# Designing a minibinder for a Mycolicibacterium GroES-like domain protein

Our target is an alcohol dehydrogenase GroES-like domain-containing protein from Mycolicibacterium.

Target sequence, possibly a single domain: MSEVKPTLPAQLCAGDRIHLAPLTRYALTETTREQRVAACEGPVEVIGHDRDGSRIVLRTAVFDVAVPSTVEVGRVIG

Starting binder: MLSKEEIEKIVEKAKNAFESGDTEKGLEHLDKAYMELLKLVIYEADKEFAVLLRKIAELYENFIKNSYHRQQAEHLKELAREIENQ

The two are predicted to dock like this:
């Protein structure tokens, strides 16, 4: 269906779509079962990002994560 | 939602694709299996899923060289360990 391009979190922009499920271990708050299922069902929209030291806080439509700045995120193209 | 057995079939398709040199098809299948298995683990952390999680991780490690998919393999192994230790 679509292509995944590994992308550093600081390079993600509002409107980009990502695979969020692999990043669940970086969640800023405890996730609900509904949120974790939603993260697995398809690409999730990025709302924006902010740098927090060595981590990038990605705000998303489902739940927010603080990803190490060197960890690549699966950006979905298509 | 796919069953464990349906996911196992997808993993076998991924393995066959990788072994035939079709890395793109292999990744397509393996990424699908990965996401479907994560959904099952959310509902039930059965020890049988740890075996499948580790199998998927091994396929990523054996056939894929980039850091993104190696991170996925490490994630899968962490989940398997958590299930095994419950």
């Amino acid at each position: 269906m679509s292509e995944v391009k590994p992308t550093l979190p600081a390079q993600l922009c509002a409107g980009d779509r990502i695979h969020l499920a692999p990043l669940t271990r970086y969640a800023l708050t405890e996730t609900t079962r509904e949120q974790r299922v939603a993260a697995c069902e398809g690409p999730v929209e990025v709302i924006g990002h902010d740098r927090d030291g060595s981590r990038i806080v990605l705000r998303t439509a489902v739940f927010d994560v603080a990803v190490p700045s060197t960890v690549e995120v699966g950006r979905v193209i298509g | 939602m796919l069953s464990k057995e349906e996911i196992e079939k997808i993993v076998e398709k991924a393995k066959n694709a990788f072994e035939s040199g079709d890395t793109e098809k292999g990744l397509e299948h393996l990424d699908k299996a990965y996401m479907e298995l994560l959904k099952l683990v959310i509902y039930e952390a059965d020890k049988e899923f740890a075996v499948l999680l580790r199998k998927i991780a091994e396929l990523y490690e054996n056939f894929i060289k980039n850091s993104y998919h190696r991170q996925q393999a490490e994630h899968l192994k962490e989940l398997a360990r958590e299930i095994e230790n419950q």

Every structure and outcome here is a computer's prediction, not a laboratory measurement.

## 1. L38Q, I42A, Y43F and H75Q

This variant is predicted to bind less strongly than the start. Look at the starting binder's second helix: Leu38 rests on target Cys40, Ile42 on Arg33, Arg36 and Val37, and Tyr43 on Arg33 and Val37. In the fourth helix, His75 only grazes target Ala21 and Pro22. The variant has no reliable pose, so we can only suspect lost nonpolar packing.

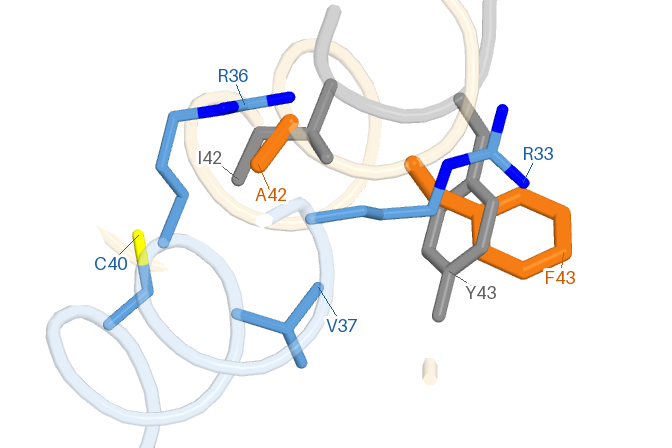
I42A and Y43F near target Arg33, Arg36, Val37 and Cys40, with old side chains gray, new ones orange and target residues blue. Each close-up shows one of several predicted models, with close polar atoms joined by dashes; some don't hold up in repeat predictions, and the text doesn't count them.

## 2. Y68D and E78D

This pair is predicted to be highly unfavorable for binding. In the fourth helix, Tyr68 covers target Val4, Pro6, Glu72, Val73 and Gly74, while Glu78 forms a salt bridge with target Arg25. The variant cannot be placed confidently. Plausibly, Asp68 brings charge to a largely nonpolar patch, and Asp78 lacks reach.

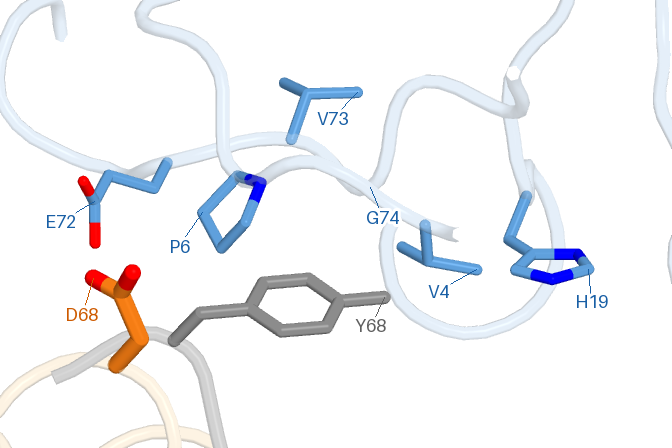
Y68D, laid onto the earlier pose, near target Val4, Pro6 and Glu72.

## 3. I42T, Y43I, Q71W and H75W

Versus the start, this design is expected to bind worse. Binder Gln71 normally touches target Val71 and hydrogen-bonds to the backbone of Glu72. Tryptophan may fit poorly there, and smaller residues at 42 and 43 may cover the target's helix less well. Without a trustworthy pose, we cannot tell which matters.

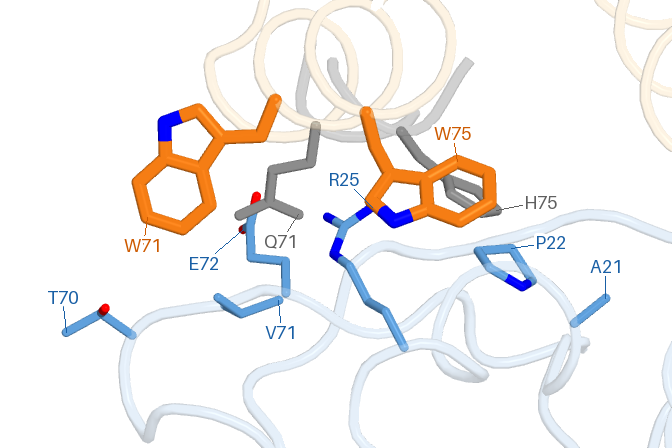
Q71W and H75W, laid onto the earlier pose, near target Pro22, Val71 and Glu72.

## 4. I42N and Y43Q

This variant is predicted to bind much less strongly. Polar amides replace the side chains lying against target Arg33 and Val37, and no clear pose emerges. Arginine has a hydrocarbon stem beneath its charged tip, so I read this patch as preferring nonpolar partners.

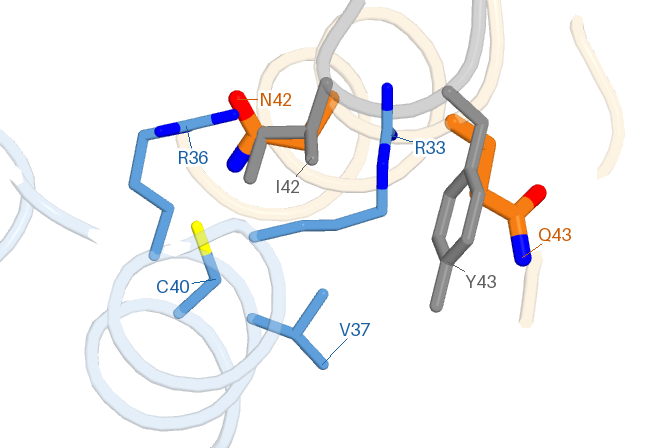
I42N and Y43Q near target Arg33, Arg36 and Val37.

## 5. M35F

M35F is predicted to be highly favorable for binding, and we carry it forward. In the second helix, Met35 touches target His19 and Pro22, whereas Phe35 meets His19 and Ala21. A rigid, flat ring may fill this spot better than flexible methionine. Binder Lys39, already against target Cys40, now reaches Glu41 too. The gain comes even though Tyr68 loses its backbone hydrogen bond to target Glu72 and Gln71 leaves target Val71.

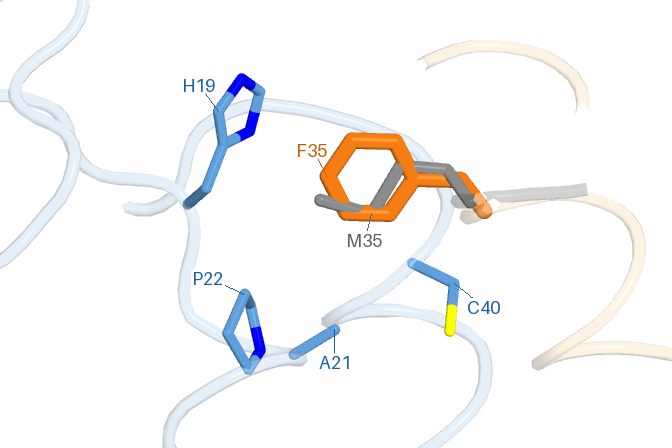
M35F near target His19, Ala21 and Pro22.

## 6. K39E and Y43F

Versus the best design so far, this pair is expected to bind far worse, and its pose is uncertain. Binder Lys39 can form a salt bridge with target Glu41, so glutamate likely turns attraction into repulsion. But Tyr43 also loses its hydroxyl, and we cannot separate the effects.

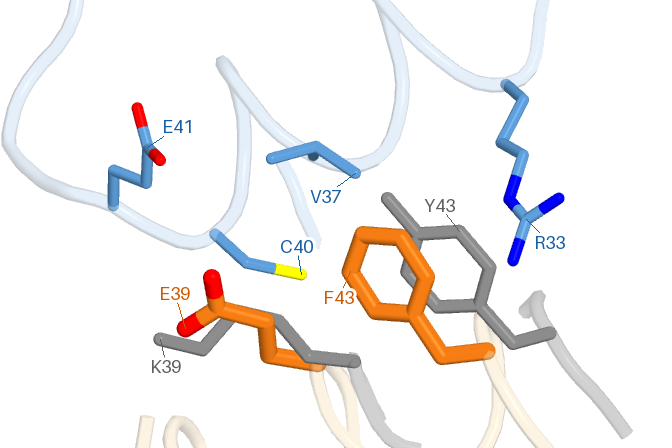
K39E and Y43F near target Arg33, Val37, Cys40 and Glu41.

## 7. E28F, K32R, F49R and H69Y

This variant is predicted to bind more strongly, and becomes the best design so far. None of the four replaced residues touches the target consistently. Now Phe28, in the second helix, lies against target Met1, and Tyr69, in the fourth, brushes target Val4. Arg32 and Arg49 make no lasting contact. Extra nonpolar contact may help, but no substitution earns the credit alone.

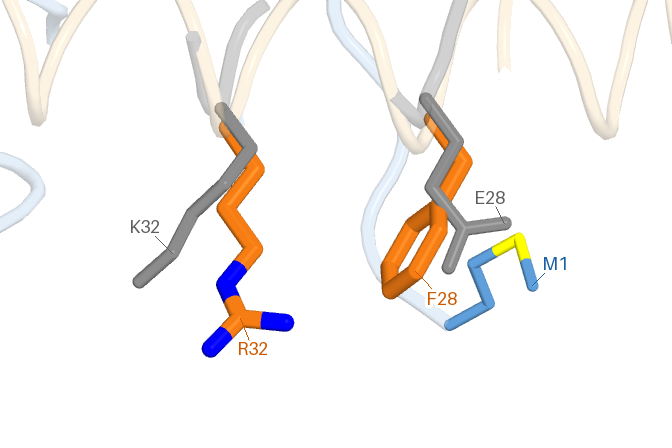
E28F and K32R, with target Met1.

## 8. Y34F and L37I

This pair is predicted to be roughly neutral for binding, and we leave it behind. In the second helix, Phe34 sits on target Pro22 just as Tyr34 does, suggesting the hydroxyl is dispensable. Neither residue at 37 engages the target steadily. Binder Leu38 slips off target Cys40 at little apparent cost.

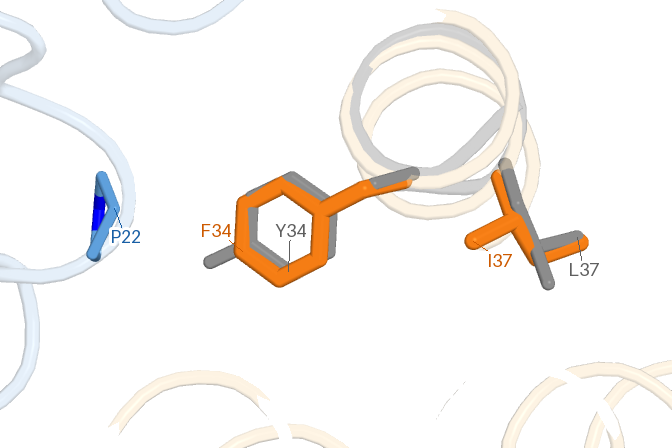
Y34F and L37I, with target Pro22.

## 9. F35M, Y43Q, Y69F and H75F

Versus the best design so far, this set is expected to bind far worse, with no dependable pose. It removes the ring against target His19 and Ala21, undoing an earlier large gain, and again puts glutamine opposite target Arg33 and Val37. Those seem likelier causes than the changes at 69 and 75, where contact is only faint beforehand.

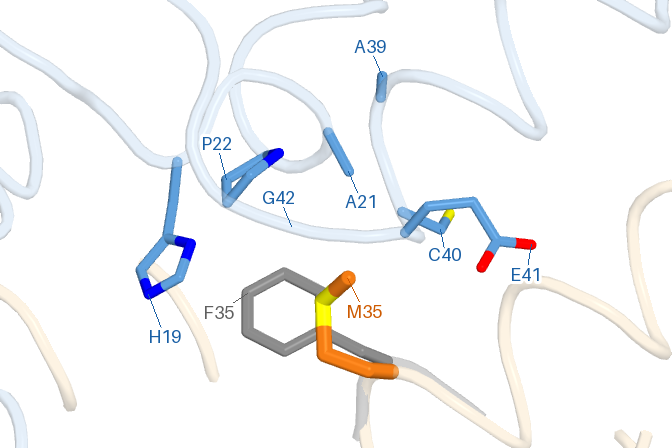
F35M, laid onto the earlier pose, near target His19, Ala21 and Pro22.

## 10. Y34L, L38S, V41P and I42S

This variant is predicted to bind much less strongly, and cannot be positioned reliably. Leucine replaces the ring on target Pro22, and small, polar serines replace the residues against target Cys40 and Val37. Binder Val41 makes no regular target contact, but proline lacks a backbone NH and could disrupt the second helix.

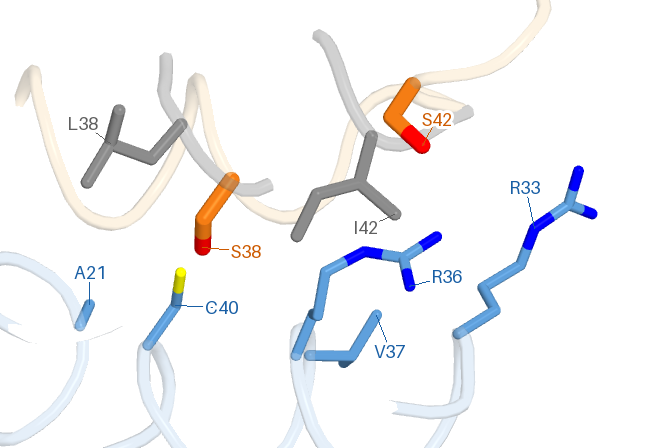
I42S and L38S, laid onto the earlier pose, near target Arg33, Arg36, Val37 and Cys40.

## 11. F28W, K39I, Y68F and E78D

This set is predicted to be highly unfavorable for binding. Notice that Trp28 still touches target Met1, and Phe68 covers the same patch as Tyr68. However, Ile39 keeps target Cys40 but loses Glu41, and the shorter Asp78 only skims target Arg25, without a salt bridge. I suspect the lost charge pairs, though the ring changes could contribute.

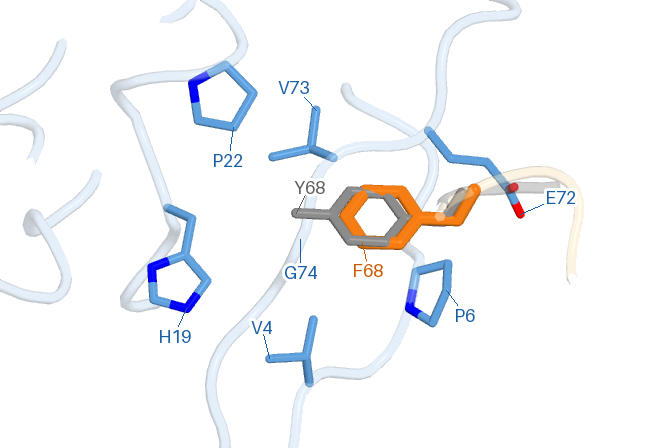
Y68F near target Val4, Pro6, Glu72, Val73 and Gly74.

## 12. F35L, K39R, I42Y and Y68G

Versus the best design so far, this design is expected to bind far worse, and its placement is unresolved. Gly68 offers no side chain to the target's Val4 and Pro6, and tends to loosen helices. Leu35 gives up a ring, Tyr42 adds bulk, and Arg39 keeps its charge. Lost packing is plausible, but we cannot assign it to one position.

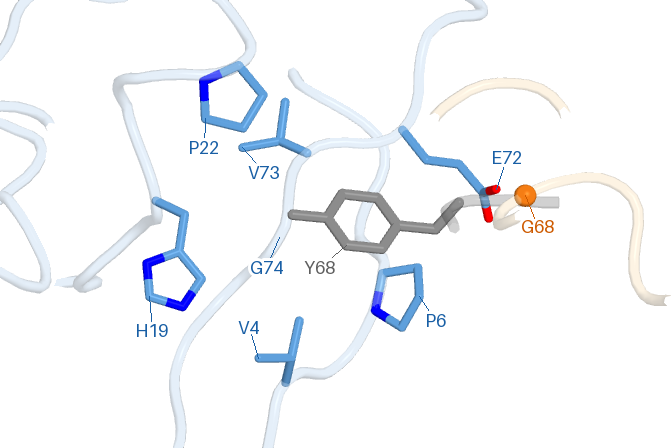
Y68G, laid onto the earlier pose, near target Val4, Pro6 and Val73.

## 13. Y69H and H75Q

This variant is predicted to bind about as strongly, and is not kept. His69 gives up the light touch on target Val4, while Gln75 grazes target Pro22 and Arg25 instead of Ala21 and Pro22. Binder Gln71 also loses its hydrogen bond to the target's Glu72 backbone. These contacts appear to matter little.

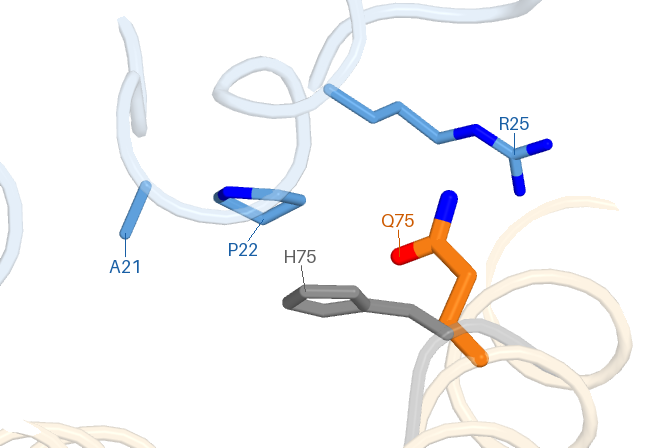
H75Q near target Ala21, Pro22 and Arg25.

## 14. Y43T

Y43T is predicted to be highly unfavorable for binding, and here we have a substitution in isolation. Tyr43 spans target Arg33 and Val37, but Thr43 reaches only Arg33. Threonine is presumably too small to cover this stretch of target helix, and it is a poorer helix former too.

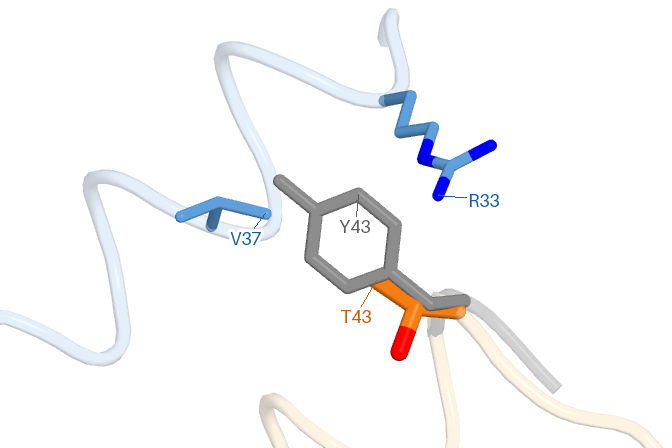
Y43T near target Arg33 and Val37.

## 15. F28A, K39E, Y43F and Y68I

Versus the best design so far, this set is expected to bind far worse, with no convincing pose. It repeats the pair from design 6, again putting negative charge opposite target Glu41. Removing the rings against target Met1 and the Val4 patch may add to the loss.

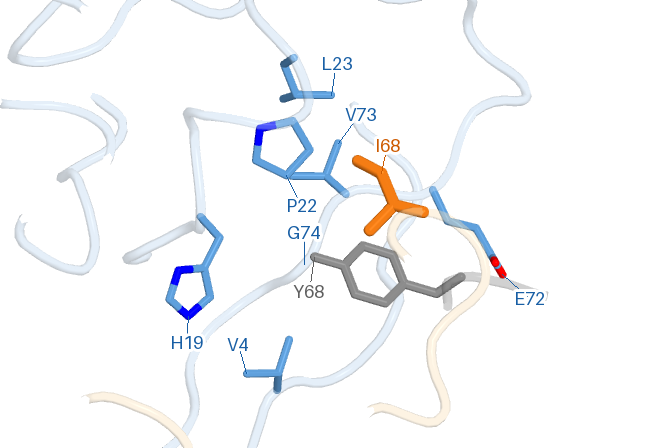
Y68I, laid onto the earlier pose, near target Val4, Glu72 and Val73.

## 16. K25T and Y34H

This variant is predicted to bind more strongly, and we keep it. Neither residue at binder position 25 holds a target contact, and His34 gives up the one Tyr34 makes with target Pro22. Meanwhile, binder Phe35 and Gln72 both settle against that proline. Perhaps the smaller ring makes room for them, but we never see either substitution alone.

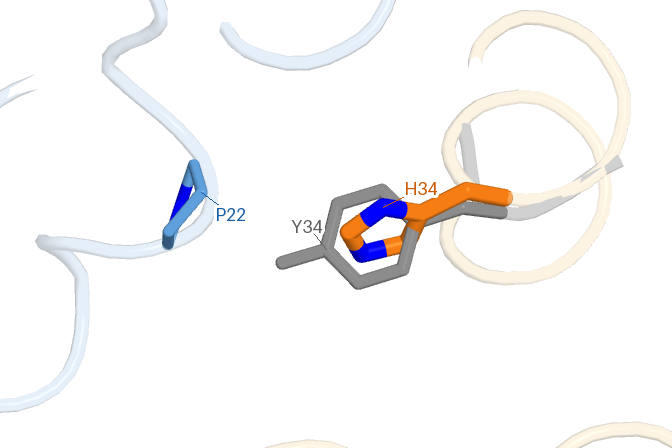
Y34H, with target Pro22.

## What this target wants

Design 16 is our best overall, and is predicted to bind far better than the start, with a confidently modelled interface. It carries K25T, E28F, K32R, Y34H, M35F, F49R and H69Y.

Final binder: MLSKEEIEKIVEKAKNAFESGDTETGLFHLDRAHFELLKLVIYEADKERAVLLRKIAELYENFIKNSYYRQQAEHLKELAREIENQ

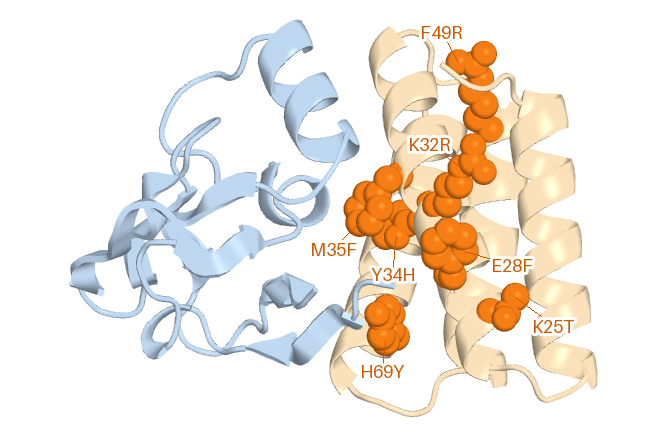
The final complex, with the target pale blue, the binder pale orange and side chains that differ from the start as orange spheres.

So what do the predictions favor? On the binder's second helix, they favor phenylalanine at 35, against target His19, Ala21 and Pro22, and a large side chain, tyrosine, at 43, across target Arg33 and Val37. Single substitutions support both choices.

The remaining evidence comes from combined changes. It favors nonpolar Ile42 against the target's helix, and aromatic Tyr68 over target Val4, Pro6 and Glu72 through Gly74. It also favors long, charged partners: Lys39 for target Glu41, and Glu78 for target Arg25. Binder Ser67, Gln71 and the backbone of Tyr68 add hydrogen bonds to target Glu72, while Gln72 rests on target Pro22.

Binder positions 34, 69 and 75 appear more forgiving. The predictions argue against small or strongly polar replacements at 42, 43 and 68, losing the positive charge at 39, shortening the acid at 78, and placing proline inside the second helix.